# Side-chain replacements in a minibinder against a hemerythrin-like protein

The surface covered by this binder is helical and rich in arginine, with a few hydrophobic side chains and a pair of neighbouring glutamates. It belongs to a hemerythrin-like domain-containing protein from Flavobacteriaceae.

Target sequence: MGTRLNSSAKKSSKLNLVLEEHHHALQVCSRIREGLKNDVELERIRAYTNWFQTHYLEPHFEIEEKYIFPRLGYNLRVKRALANHRRIRKLLSCGCADEKVLNLLEEELAAHIRFEERILFKEISDKKELAELEKQHQSLSFSEENWKDPFWA

Starting minibinder, 78 residues: SEEKIMARDLFISSASLESFLRRYKRFLAEQRKKATSPEGRRVFALLKQVYQIGKEALAAGETDEKAIAARIEAVLAQ

Predicted complex (target, then binder):
Amino acid sequence: MGTRLNSSAKKSSKLNLVLEEHHHALQVCSRIREGLKNDVELERIRAYTNWFQTHYLEPHFEIEEKYIFPRLGYNLRVKRALANHRRIRKLLSCGCADEKVLNLLEEELAAHIRFEERILFKEISDKKELAELEKQHQSLSFSEENWKDPFWA
Amino acid sequence: SEEKIMARDLFISSASLESFLRRYKRFLAEQRKKATSPEGRRVFALLKQVYQIGKEALAAGETDEKAIAARIEAVLAQ
Repeated sequence: MGTRLNSSAKKSSKLNLVLEEHHHALQVCSRIREGLKNDVELERIRAYTNWFQTHYLEPHFEIEEKYIFPRLGYNLRVKRALANHRRIRKLLSCGCADEKVLNLLEEELAAHIRFEERILFKEISDKKELAELEKQHQSLSFSEENWKDPFWA
Repeated sequence: SEEKIMARDLFISSASLESFLRRYKRFLAEQRKKATSPEGRRVFALLKQVYQIGKEALAAGETDEKAIAARIEAVLAQ
């Protein structure tokens, strides 16, 4: 009775919330890039990235660092992921938010998300770990209803 | 080796060949500083060949990512 869609959704549901957060983060990267292309005032773009960090990205990083990465072990790829998190946090906290910083931020964040999905998350095999992650992420539903400056539109 | 793993990961995680080459060039600069043993220098030479493959593919307008990945892997497997 499962359709192809049901089977696919069932298989992906173990990482469903994380992948939705990653999809949202990739949209944010695209919006930064579009804002820069269209010469949107840099402070508007920076305000958006600060809002995104506070409401979604930092909580997401904390869950990965506390619950996912330790269960994968402290190997080369986990160390790379942690270094990526540090670099992205530094770019987000830079008081010199200029075009180069924003370009680097969107490129580094997008590359890091692809690294997690294509490489790092392929190493997750413990179904109990996945179920626990989903329970913790249920409180992190994303909504941009509170953001009032959609400069990418 | 760790260097080869990192090279593969950089290719897989990049959104485009242009982005890959930009990020990979920085990676090469870092690996040059670490290539101090005979084996390290041999691996670094392979990493440079990967860069050349990417540059040639970009210049040729190659769009077959799987074909490019196969050429890169053939070098890294040495």

The binder's first helix lies across target L76, R77, R114, F115, R118 and I119. A short loop leads to its second helix, which faces target E107 and E108. Each mutant is made from the best design so far and compared with it. All structures and binding effects described here come from computation, not measurement.

## I12A

Binder I12, in the first helix, rests against target R118 and I119 and has a backbone hydrogen bond to R118. The alanine mutant underperforms badly in silico and yields no reliable pose. Alanine can make the same backbone bond, so lost side-chain packing is the likely cause.

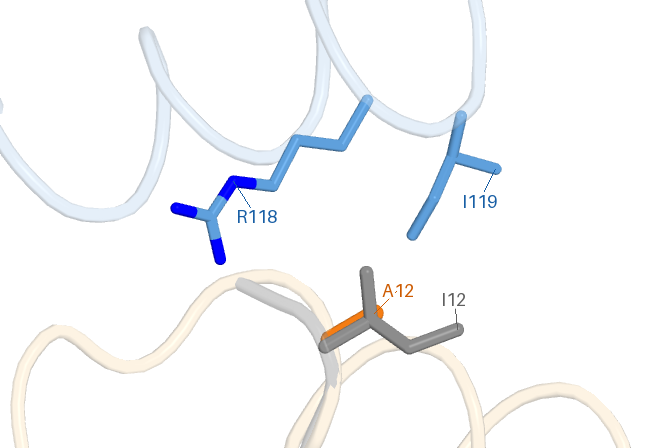
I12A overlaid on the earlier pose beside target R118 and I119, with the old side chain gray, the new one orange and target residues blue. Here and below, any dashes link polar atoms that lie close in one sampled model; the description keeps to bonds found in a majority of the models.

## D9M

In the same helix, binder D9 forms a salt bridge with target R77 and touches F115 and I119. With methionine here, the design falls far behind in silico and cannot be placed with confidence. A neutral chain presumably cannot replace the charge pairing.

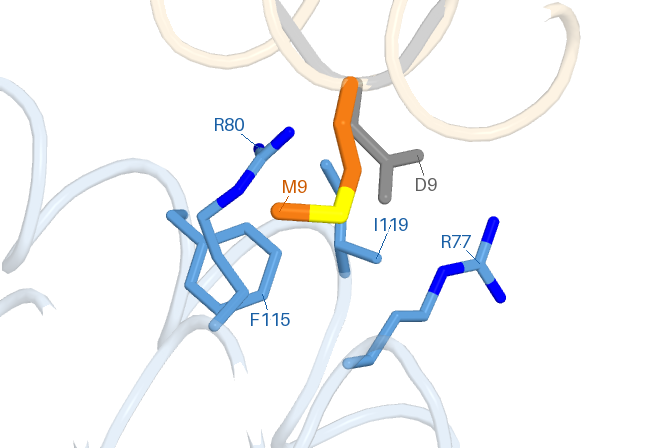
D9M overlaid on the earlier pose, with target R77, R80, F115 and I119.

## S14K

Binder S14, in the loop, only grazes target R114. Lysine underperforms by a wide margin in silico, leaving the binding mode uncertain. Repulsion from the arginine is a plausible reason.

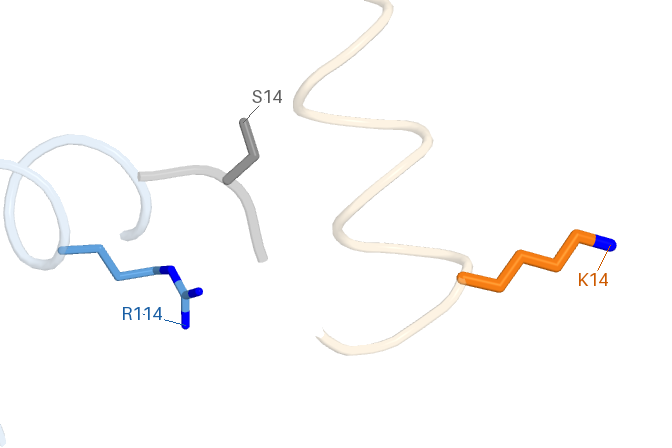
S14K overlaid on the earlier pose, next to target R114.

## A15K

The next loop residue, binder A15, also just reaches target R114. This lysine mutant heavily underperforms in silico, again without a dependable pose. A long cationic chain seems ill suited to the arginine's surroundings, and the starting design stands.

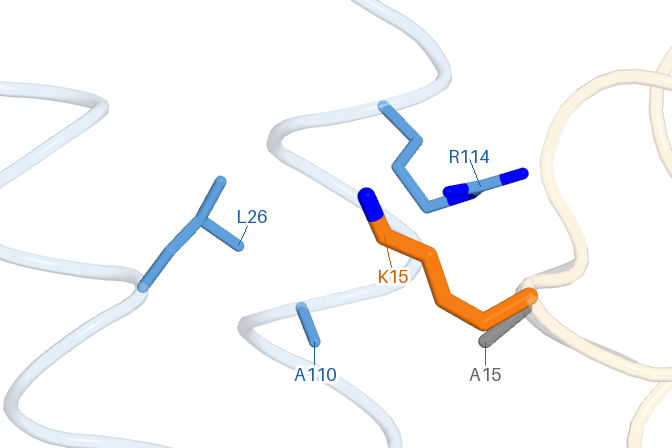
A15K overlaid on the earlier pose, with target L26, A110 and R114.

## I5W

Binder I5 lies against target L76, early in the first helix. In silico, tryptophan underperforms severely, and no convincing complex emerges. Its ring may be too bulky for the space.

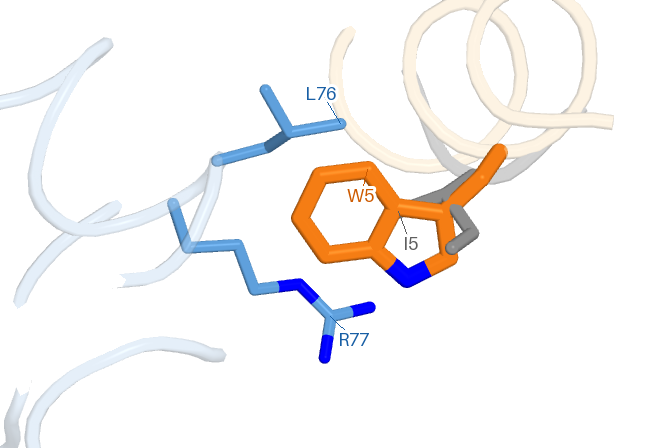
I5W beside target L76 and R77.

## S13A

At the end of the first helix, binder S13 sits against target R114 and F115. Alanine outperforms it in silico and is carried forward. A13 keeps both contacts, while binder M6 loses touch with target R80. A methyl group probably suits the aromatic neighbour better than a hydroxyl, which is costly to remove from water.

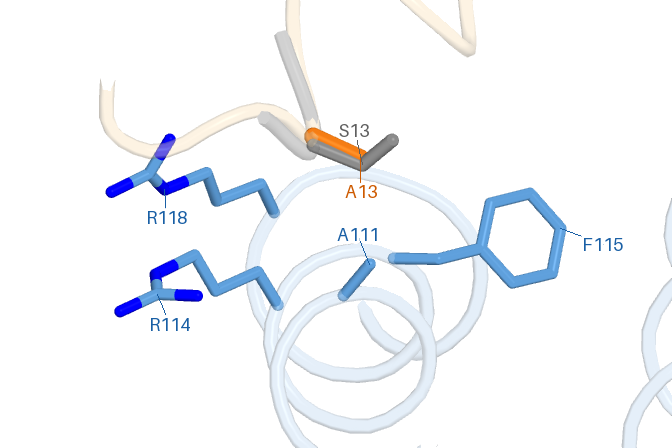
S13A among target A111, R114, F115 and R118.

## A13T/A15D

Binder A13 contacts target R114 and F115, and binder A15 brushes R114. The double mutant underperforms in silico and is dropped. T13 retains the packing and D15 gains a salt bridge to R114, but the binder moves: its M6, D9 and R23 lose contacts with target L76, F115 and E108, respectively. Those losses may outweigh the new bridge, though neither replacement can be blamed alone.

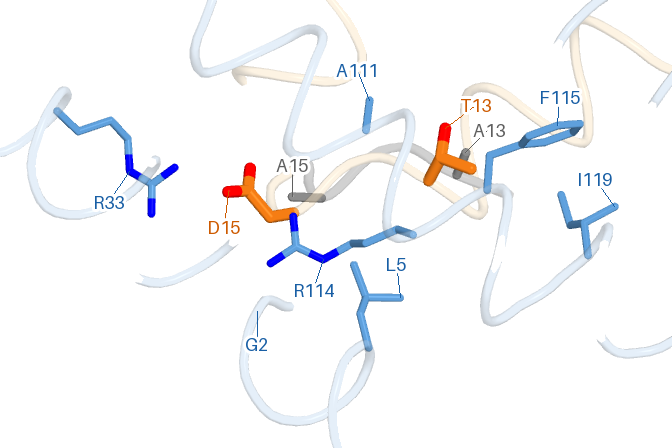
A13T/A15D with nearby target residues, including A111, R114, F115 and I119.

## A15P/K33P

Binder A15 makes marginal contact with target R114, while binder K33, in the second helix, has no lasting target partner. Together the prolines outperform the best design so far in silico, and both are kept. P15 still only skims R114, P33 makes no steady contact, and binder R23 stops packing against target E107. The contacts do not explain the gain; proline may act by restricting the backbone.

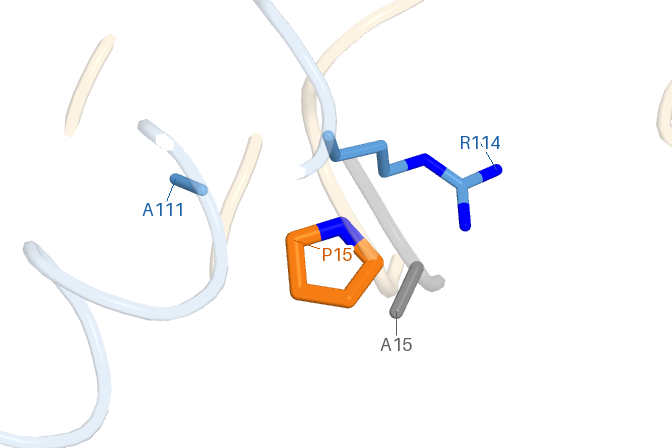
A15P near target A111 and R114.

## S19Y

Binder S19, in the second helix, touches target E107 and hydrogen-bonds to it. The tyrosine mutant outperforms in silico and becomes the best design so far. Y19 spreads across target E107, E108 and A111 and hydrogen-bonds to E108. As the pose adjusts, binder P15 meets A111, and binder E65, in the fourth helix, pairs with target R118. Binder R23 leaves A111, and binder R26 loses its salt bridge to E108. The likely advantage is a broad ring that still offers a hydroxyl.

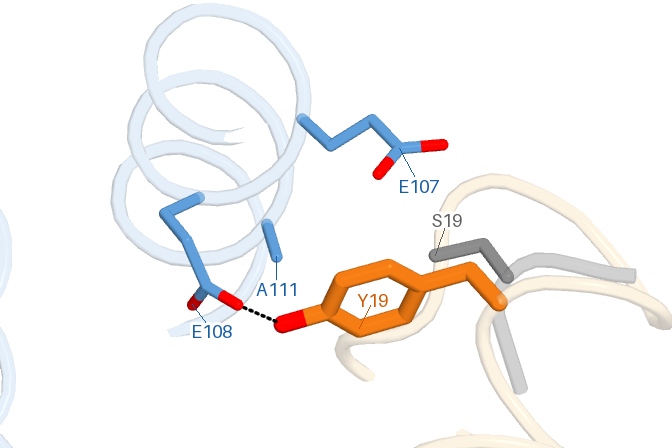
S19Y beside target E107, E108 and A111.

## I5K

Binder I5 now lies at the fringe of target L76 and R77. Lysine underperforms in silico, so isoleucine stays. K5 presses against R77, and bringing two positive charges together probably costs more than the contact returns.

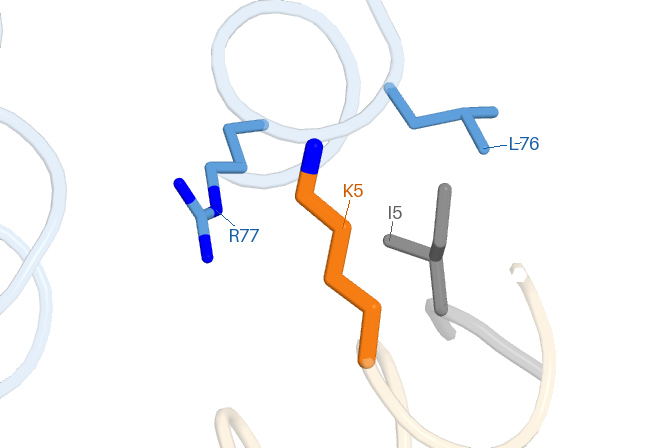
I5K with target L76 and R77.

## I12L

Binder I12 still contacts target R118 and I119. Leucine performs about equally in silico and is not adopted. In a shifted pose, L12 keeps the backbone hydrogen bond to R118 but packs only against I119. Given the alanine result, hydrophobic bulk seems to matter more than exact shape.

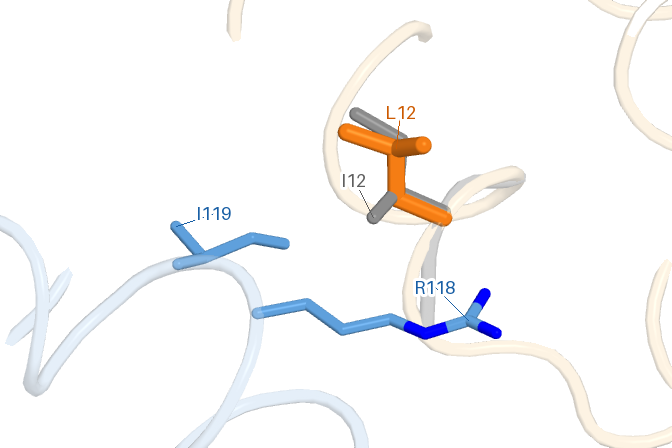
I12L beside target R118 and I119.

## D9M in the current design

Binder D9 now pairs with target R77 and touches I119. Methionine again underperforms sharply in silico. M9 reaches target L76 and I119, but the R77 salt bridge disappears, as does the one between binder R23 and target E108. Hydrophobic contact appears to be a poor exchange for the carboxylate.

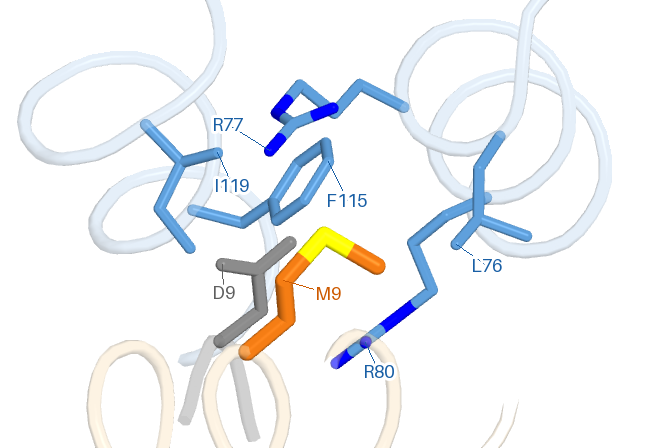
D9M among target L76, R77, R80, F115 and I119.

## Y19R

Binder Y19 covers target E107, E108 and A111. The arginine mutant greatly underperforms in silico. The pose changes, and R19 pairs with target E106 while approaching the like charge of target R33. Binder D9 and R26 gain salt bridges to target R80 and E108, but binder P15 and E65 lose target A111 and R118. The added charge pairs apparently cannot make up for the ring's packing.

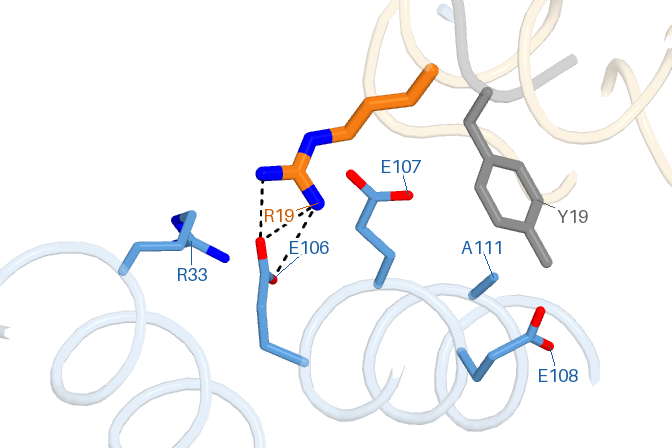
Y19R with target R33, E106, E107, E108 and A111.

## E2D/Y19S

Binder E2, at the start of the first helix, leans on target L76, and binder Y19 spans target E107, E108 and A111. This pair of replacements underperforms in silico. D2 keeps the L76 contact, while S19 returns to E107 and the binder shifts, recovering some earlier contacts. Since serine already trailed tyrosine in a direct comparison, losing the ring is the likelier cause.

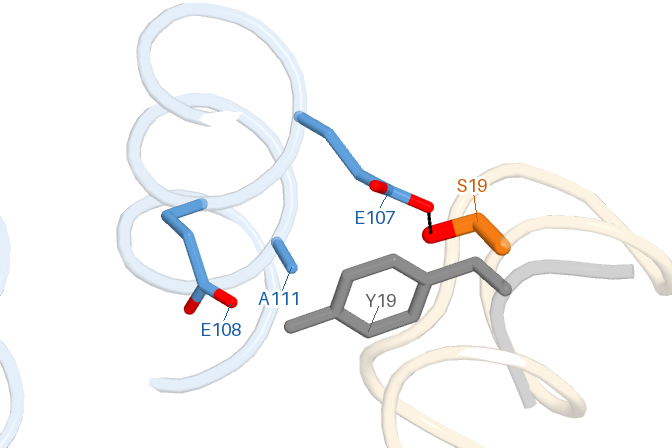
Y19S beside target E107, E108 and A111.

## E2Y

Binder E2 has target L76 as its only partner. Tyrosine comes out roughly level in silico, and glutamate is retained. Y2 touches the same leucine, which suggests that this contact does not depend on charge.

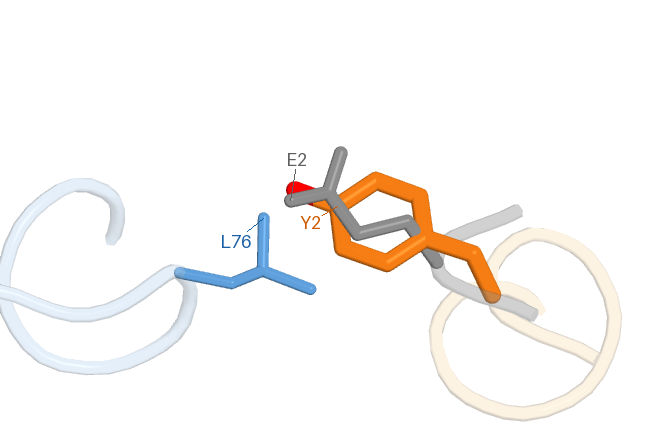
E2Y next to target L76.

## I5V

Binder I5 makes only glancing contact with target L76 and R77. In silico, valine roughly matches it and is not carried forward. V5 just reaches R77. The position seems to contribute little, although tryptophan and lysine show that it can interfere.

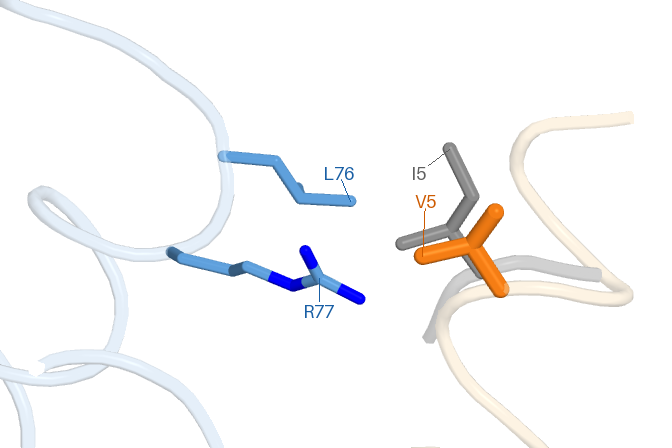
I5V near target L76 and R77.

## P15A/Y19S

Binder P15 rests on target A111 and R114, and binder Y19 on target E107, E108 and A111. Restoring both starting residues gives a mutant that underperforms steeply in silico. In the altered pose, A15 hardly reaches R114 and S19 hydrogen-bonds to E107. R114 also loses its backbone hydrogen bonds with binder A13 and S14 and its salt bridge with binder E65. The drop exceeds that of E2D/Y19S, hinting that proline organizes the loop, although P15A is never tested alone.

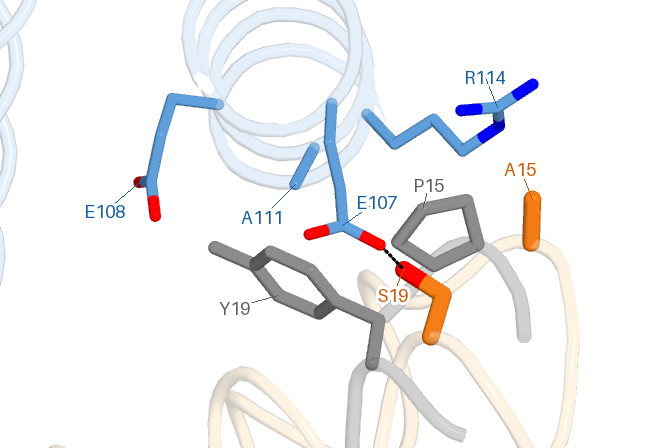
P15A/Y19S with target E107, E108, A111 and R114.

## Y19K/R22N

Binder Y19 lies over target E107, E108 and A111, and one turn along, binder R22 forms a salt bridge with E107. The mutant strongly underperforms in silico. K19 scarcely meets E107, and N22 has no stable partner. The binder shifts, separating its P15 from target A111 and its E65 from target R114 and R118. Losing both ring and bridge probably loosens the second helix's hold, but their shares cannot be separated.

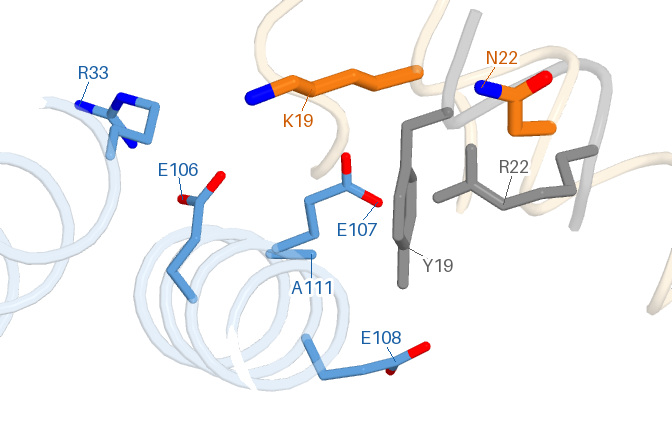
Y19K/R22N with target R33, E106, E107, E108 and A111.

## The resulting design

The best design overall carries S13A/A15P/S19Y/K33P. It far outperforms the start in silico, and its interface is predicted with confidence.

Final sequence: SEEKIMARDLFIASPSLEYFLRRYKRFLAEQRPKATSPEGRRVFALLKQVYQIGKEALAAGETDEKAIAARIEAVLAQ

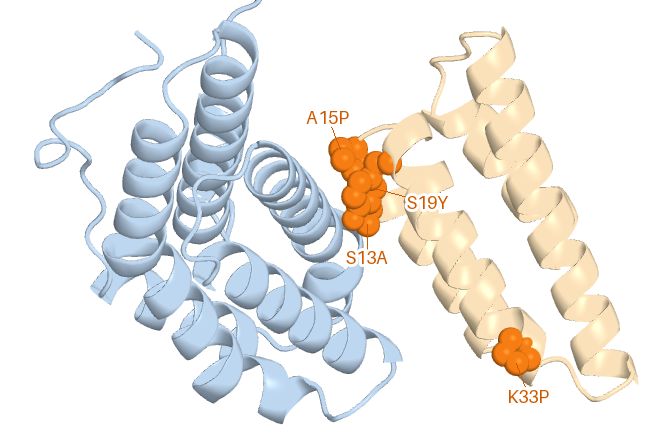
The final complex, with the target pale blue, the binder pale orange and the side chains of S13A/A15P/S19Y/K33P as orange spheres.

## What this target wants from a binder

On the binder's first helix, the predictions favor aspartate at position 9 to pair with target R77, isoleucine or leucine at 12 against target I119, and a small alanine at 13 against target F115. Binder positions 2 and 5 are more peripheral, accepting tyrosine and valine, respectively.

In the loop, they favor a backbone that hydrogen-bonds to target R114, probably helped by proline at 15. On the second helix, they favor tyrosine at 19 across target E107, E108 and A111. Salt bridges from binder R22 and R23 to those glutamates, and from binder E65 to target R114 and R118, complete the modelled interface, though none is tested alone.

The predictions disfavor lysine near the target's arginines at binder positions 5, 14 and 15, tryptophan at 5, methionine at 9 and alanine at 12. They also disfavor trading the ring at 19 for serine or a positive charge, even though the target surface opposite is acidic.